Reading a minibinder's interface with an actinomycete endonuclease

An arginine projects from a helix of the target, an endonuclease from Actinomycetes, and meets acidic side chains on the starting minibinder. Beside it lie a hydrophobic patch, another arginine-bearing helix and a loop, all faced by the second and third helices of the 75-residue binder.

Target sequence: MARDFAEWLSSQGWTVRTDEDVVDIVAEKDGRRLYVEVKGATAAPGLDVDTAIGQLVRRMPSEADQSVSFALVVRDEPRSVEAAVRAPQRILDLLGMALYAVDEDGGVRQLFGRV

Starting binder sequence: SEELKRRAYALAGRVRRLVELIDDADEANFLYFLIDDVLEQGEETGDWKKALFKLQRLKRVAAQVAEEDAEARNQ

Predicted starting complex, target first:
């Protein structure tokens, strides 16, 4: 999943780093920075989504910086997608967070927002 | 420091009062979760300066949502 999303970001013009110490993926494009958390399918998709959002909150900049954005990536399967899209979209938008799903073949699907 | 921690909890209280003005329960509950998560991060790391900054950003988000809700009620 993470490698597939990183490859998709590269195809979209992002310069991608896999710095596992910060988040799953860090990417840069045209002076913008993107932090990505990737969560695989588990027995508790809702808990995994909450945890991923918390990790992205750890990366919020010191000031409101519109050049920094976030994405959460879940596995493209019904329980994981349902858990992700329950997050309130007006709040995600105001925080600069997008949602994506990745399937087993590496297909990337946009759920909310755009990186 | 204990002073920064005290300020963070006070700011969190002010943000929660803004969240009370939000009409949509799912949005309010999500923001309550984020406030609690920021405080938990402060307790885990001891970095209350970052916690204060994040709470100020959450305050701006909560205030914006509350303002939009108030405007919608007046239409």
């Amino acid at each position: 999943m993470a490698r597939d999303f990183a490859e998709w970001l590269s195809s979209q013009g992002w310069t991608v780093r896999t710095d596992e110490d910060v988040v799953d993926i860090v990417a840069e494009k045209d002076g913008r920075r993107l932090y990505v958390e990737v969560k695989g399918a588990t027995a508790a998709p809702g808990l995994d989504v909450d945890t991923a959002i918390g990790q992205l909150v750890r990366r919020m900049p010191s000031e409101a910086d519109q050049s920094v954005s976030f994405a959460l990536v879940v596995r493209d399967e019904p329980r994981s997608v349902e858990a992700a899209v329950r997050a309130p979209q007006r709040i995600l938008d105001l925080l600069g967070m997008a949602l994506y799903a990745v399937d087993e073949d590496g297909g990337v699907r946009q759920l909310f927002g755009r990186v | 420091s204990e002073e920064l921690k005290r300020r963070a909890y006070a700011l969190a209280g002010r943000v929660r009062r803004l969240v009370e003005l939000i009409d949509d329960a799912d949005e309010a509950n999500f923001l309550y979760f984020l406030i609690d998560d920021v405080l938990e991060q402060g307790e885990e790391t001891g970095d209350w300066k970052k916690a204060l900054f994040k709470l100020q950003r959450l305050k701006r988000v909560a205030a914006q949502v509350a303002e939009e809700d108030a405007e919608a009620r007046n239409q």

Every structure and binding effect described here is predicted by computation, not measured. Each variant carries one binder mutation and is compared with the template, meaning the best design so far, initially the starting binder.

1. Suppose Arg57 changes to Ile: what happens to binding? Prediction: Binding stays about the same. Arg57, on the binder's third helix, rests against target Met60 and hydrogen-bonds to the backbone of target Leu95. Ile only grazes both, while binder Asp37 gains a salt bridge to target Arg58 and binder Phe53 reaches target Ala64. The hydrogen bond may be dispensable, or offset by these gains.

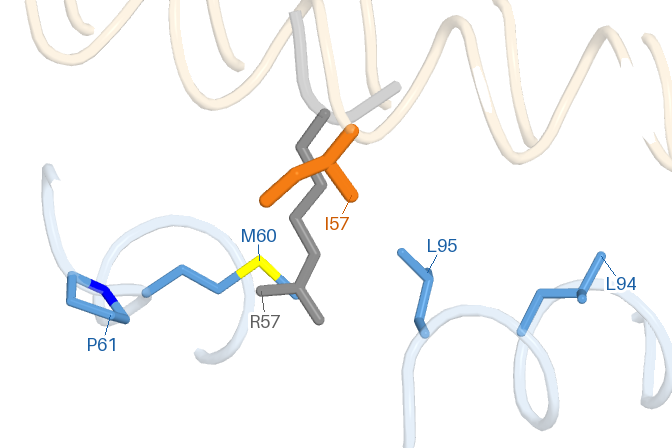
Arg57 to Ile, with the old side chain gray, the new one orange, and target Met60, Pro61, Leu94 and Leu95 blue. Only one of the repeated predictions is pictured each time, with dashes for its possible hydrogen bonds; the discussion ignores those that don't recur across predictions.

2. In which direction does Phe53 to Arg push binding? Prediction: Nowhere much. Phe53, on the third helix, lies against Ser62 in the target's loop. Arg keeps that contact and adds a hydrogen bond to the serine, while binder Lys54 slips off target Met60. The new bond brings no clear benefit, perhaps because water can satisfy the serine equally well.

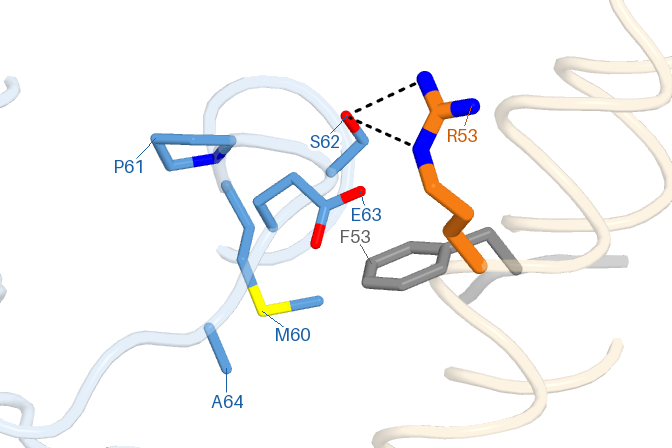
Phe53 to Arg, beside target residues Met60 through Ala64.

3. Weaker or stronger: the binder with Leu31 to Met? Prediction: Neither. Leu31, on the second helix, sits against target Ile91, and Met does likewise. Both are hydrophobic and similar in size, which probably lets one stand in for the other.

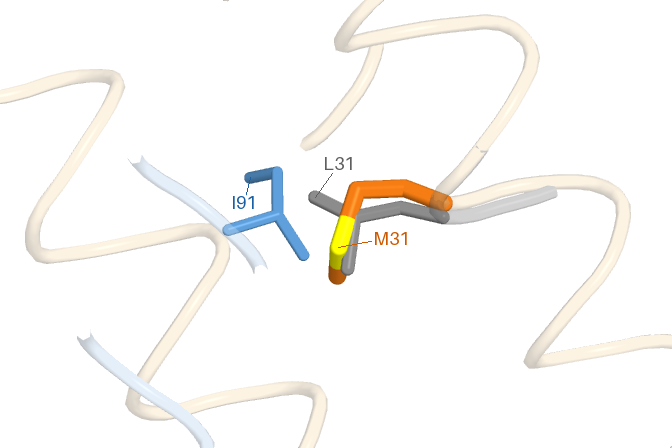
Leu31 to Met, beside target Ile91.

4. What happens to binding with Arg57 to Val? Prediction: Binding holds roughly steady. Val still touches target Met60, but its side chain cannot hydrogen-bond to the backbone of target Leu95. Binder Val61 gains contact with that leucine, and binder Lys54 loses target Met60. Together with the Ile variant, this suggests that position 57 can do without its charge and hydrogen bond.

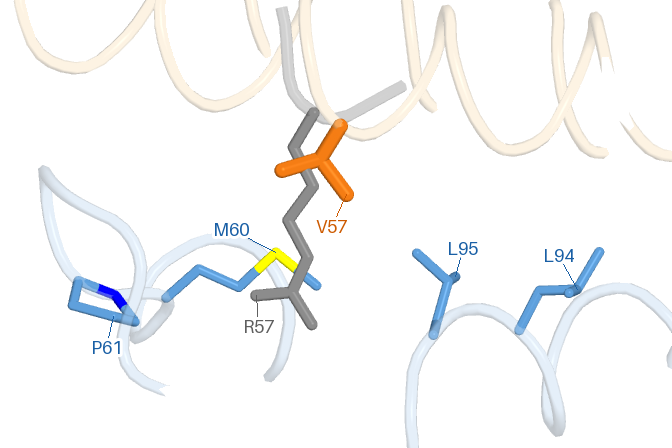
Arg57 to Val, with target Met60, Pro61, Leu94 and Leu95.

5. Which way does Glu27 to Ile move binding? Prediction: Sharply downward. Glu27, on the second helix, lies along target Pro88, Arg90 and Ile91 and forms a salt bridge with the arginine. With Ile, the binder cannot be placed reliably on the target, so its new contacts are unknown. Losing the charge pair is a plausible cause, though the branched side chain may also fit poorly.

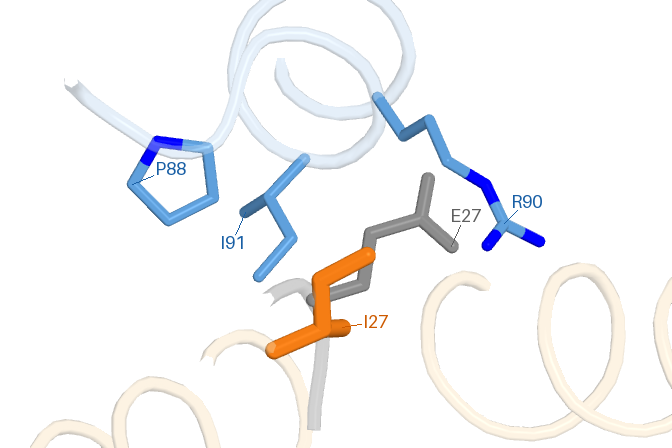
Glu27 to Ile, with target Pro88, Arg90 and Ile91.

6. Is binding weaker or stronger with Asp26 to Met? Prediction: Neither. Asp26, on the second helix, only brushes target Pro88, and Met makes similarly glancing contact with target Arg86 and Pro88. Elsewhere, binder Asp37 pairs with target Arg58 and binder Lys50 meets target Ser62. Position 26 seems too peripheral to matter much, and the starting binder remains the template.

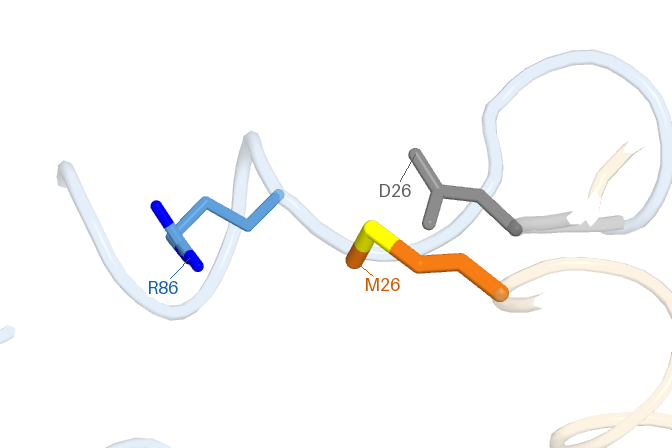
Asp26 to Met, with target Arg86.

7. Suppose Asp37 changes to Val: what happens to binding? Prediction: Binding increases. Asp37, on the second helix, hardly reaches target Gly54 and Val57, whereas Val settles onto the glycine. Glycine leaves a helix surface open, and a compact nonpolar group probably covers it better than a carboxylate that prefers water. Binder Glu40 also gains a salt bridge to target Arg58, binder Gln41 hydrogen-bonds to that arginine's backbone, and binder Lys50 touches target Ser62. This variant becomes the template.

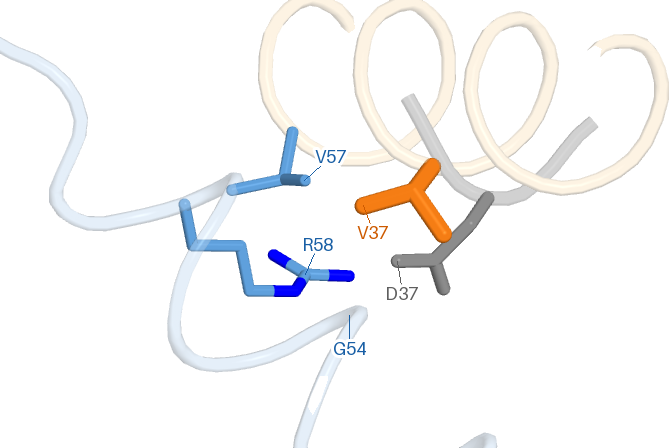
Asp37 to Val, with target Gly54, Val57 and Arg58.

8. In which direction does Phe53 to Tyr push binding? Prediction: It stays about level. In the new template, Phe53 lies across target Pro61, Ser62 and Glu63. Tyr covers the same stretch of loop, and its added hydroxyl appears to contribute little.

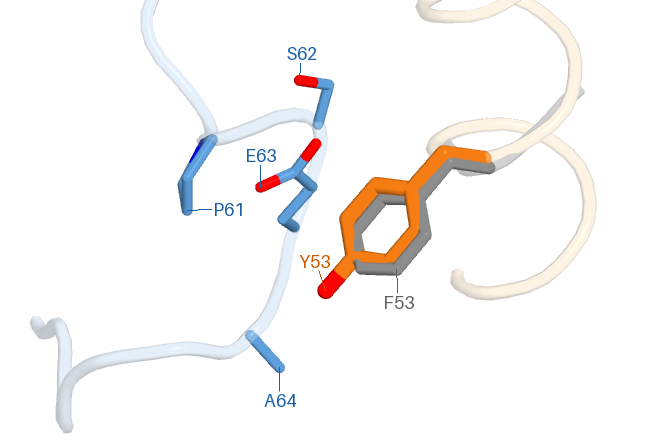
Phe53 to Tyr, beside target residues Pro61 through Ala64.

9. Weaker or stronger: the binder with Asp69 to Lys? Prediction: Much weaker. Asp69, on the third helix, forms a salt bridge with target Arg90. Lys puts a positive charge beside that arginine, probably replacing attraction with repulsion. Packing suffers too, as binder Phe53, Val61 and Val65 lose contact with target Pro61, Leu95 and Arg90, respectively.

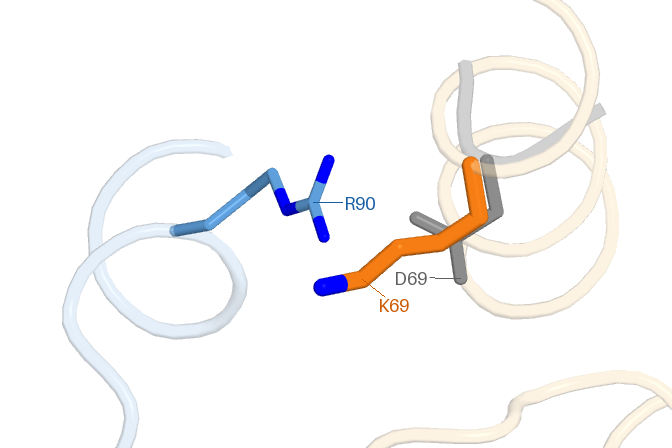
Asp69 to Lys, beside target Arg90.

10. What happens to binding with Glu40 to Trp? Prediction: Binding decreases. Glu40, on the second helix, forms a salt bridge with target Arg58 in this template. Trp finds no lasting partner on the target, and binder Phe53 loses target Pro61. The likely problem is giving up a charge pair for a bulky ring that offers nothing in return.

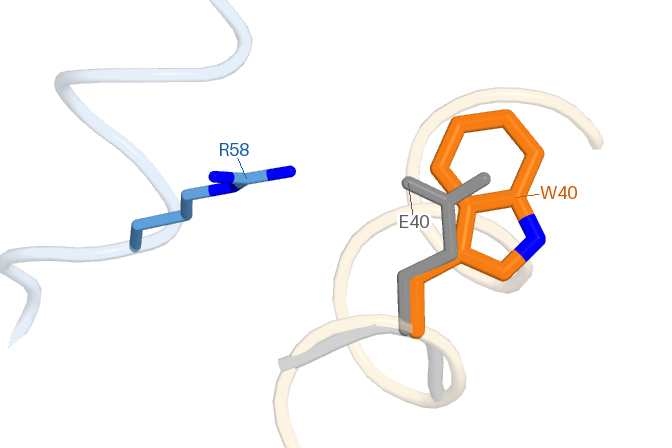
Glu40 to Trp, with target Arg58.

11. Which way does Gln41 to Tyr move binding? Prediction: Neither way appreciably. Gln41, on the second helix, leans on target Arg58 and hydrogen-bonds to its backbone, while Tyr keeps only the packing. Binder Val37 and Lys54 gain packing against that arginine, and Lys54 exchanges packing on target Met60 for a hydrogen bond to its backbone. Binder Phe33 and Phe53 lose target Gly54 and Pro61, respectively. The gains and losses appear to balance.

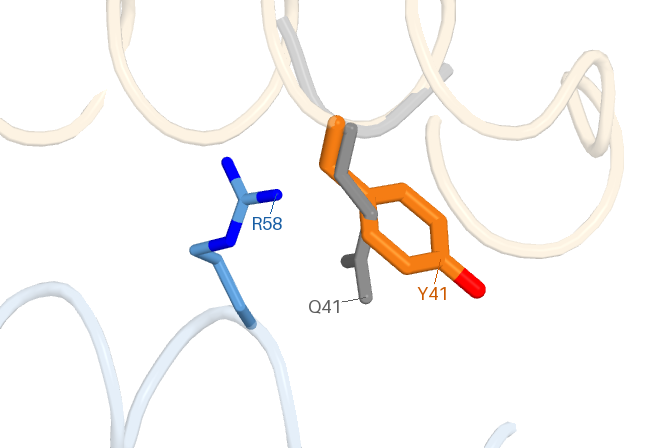
Gln41 to Tyr, beside target Arg58.

12. Is binding weaker or stronger with Phe53 to Lys? Prediction: Neither. Where Phe spans target Pro61, Ser62 and Glu63, Lys touches only the serine, and binder Val61 also parts from target Leu95. Broad aromatic coverage of this loop therefore seems unnecessary.

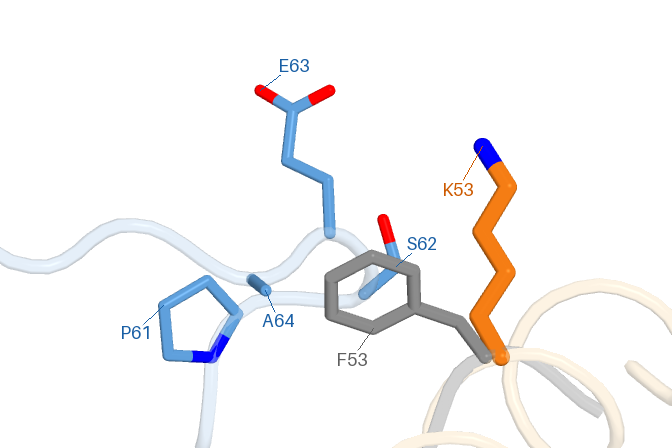
Phe53 to Lys, beside target residues Pro61 through Ala64.

13. Suppose Phe33 changes to Arg: what happens to binding? Prediction: Binding decreases. Phe33, on the second helix, rests on target Asp50 and Gly54. Despite its opposite charge, Arg only skims the aspartate and forms no salt bridge. Binder Phe30, Lys50 and Phe53 also lose target Leu92, Ser62 and Pro61, respectively. The flat ring probably supplies packing that a flexible, charged chain cannot.

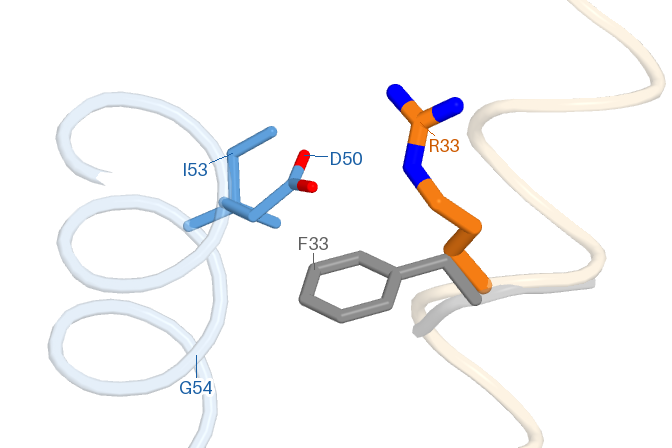
Phe33 to Arg, with target Asp50, Ile53 and Gly54.

14. In which direction does Phe30 to Leu push binding? Prediction: Upward. Phe30, on the second helix, sits in the hydrophobic patch of target Ile53, Pro88, Ile91 and Leu92. Leu keeps all but Leu92, while binder Leu34 now reaches target Ile53 and binder Val37 reaches target Arg58. The smaller side chain may let the helix seat better. Binder Phe33 and Phe53 lose target Gly54 and Pro61, respectively, and binder Glu40 loses its salt bridge, which is apparently not essential. This variant becomes the template, carrying Val37 with it.

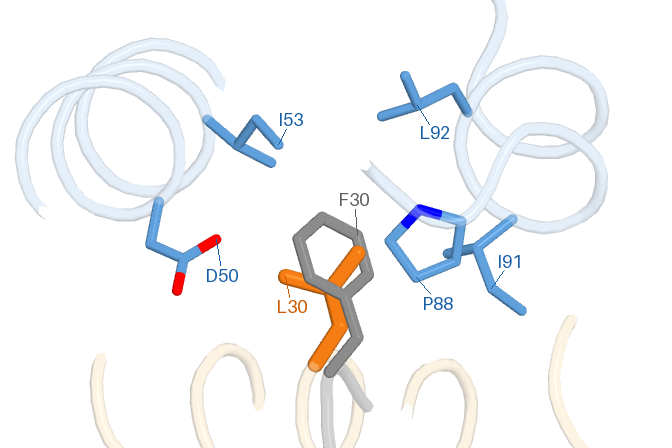
Phe30 to Leu, with target Asp50, Ile53, Pro88, Ile91 and Leu92.

15. Weaker or stronger: the binder with Leu30 to Met? Prediction: Neither. Met retains the leucine's contacts with target Ile53 and Pro88 but not Ile91. Binder Val61 also loses target Ile91, while binder Phe53 regains target Pro61. The patch seems to accept either medium-sized hydrophobic side chain, and the template keeps Leu30.

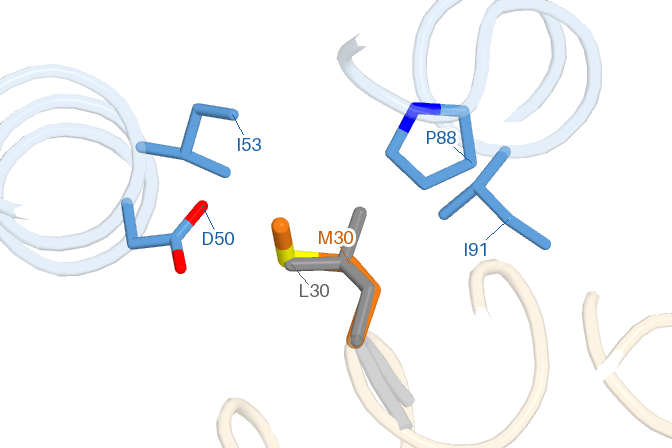
Leu30 to Met, with target Asp50, Ile53, Pro88 and Ile91.

16. What happens to binding with Phe53 to Met? Prediction: Binding stays about the same. In this template, Phe53 rests only on target Ser62. Met adds target Glu63, and binder Glu40 recovers its salt bridge with target Arg58. The contacts alone do not explain why these additions bring no clear gain.

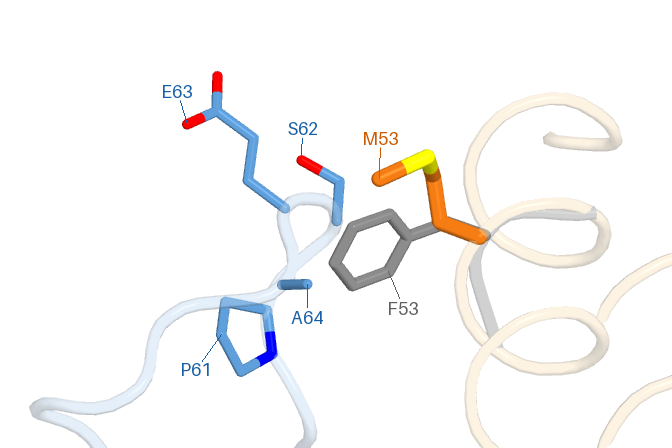
Phe53 to Met, beside target residues Pro61 through Ala64.

The best design overall carries Asp37 to Val and Phe30 to Leu. It is predicted to bind far better than the starting binder, and its interface is modelled with confidence.

Final binder sequence: SEELKRRAYALAGRVRRLVELIDDADEANLLYFLIDVVLEQGEETGDWKKALFKLQRLKRVAAQVAEEDAEARNQ

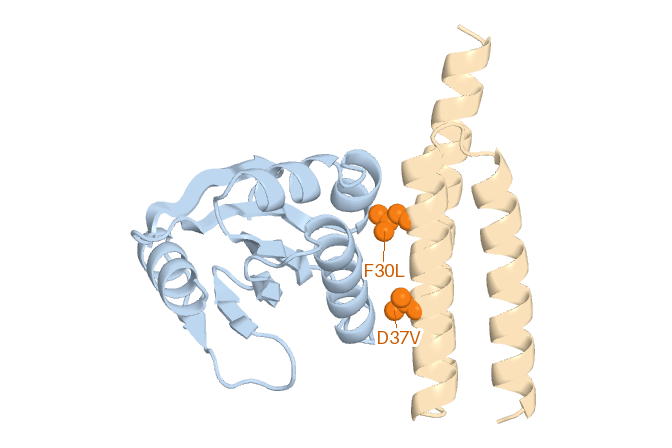
The final complex, with the target pale blue, the binder pale orange, and the side chains changed by Phe30 to Leu and Asp37 to Val as orange spheres.

What does this target want from a binder? The predictions favor acidic side chains around target Arg90, especially binder Glu27 and Asp69. Along the binder's second helix, they favor a medium-sized hydrophobic residue such as Leu or Met at 30, Phe over Arg at 33, and compact, nonpolar Val at 37 against target Gly54. Binder Leu34 and Val61 add hydrophobic packing, Glu44 and Glu68 add salt bridges, and Lys54 bonds to the target's backbone, though these positions are untested.

The predictions leave room at binder positions 26, 31, 41, 53 and 57, where the mutations tried make little difference. They argue against replacing the acid at 27 with a branched hydrophobic residue, placing a positive charge at 69, trading the ring at 33 for Arg, or putting bulky Trp at 40.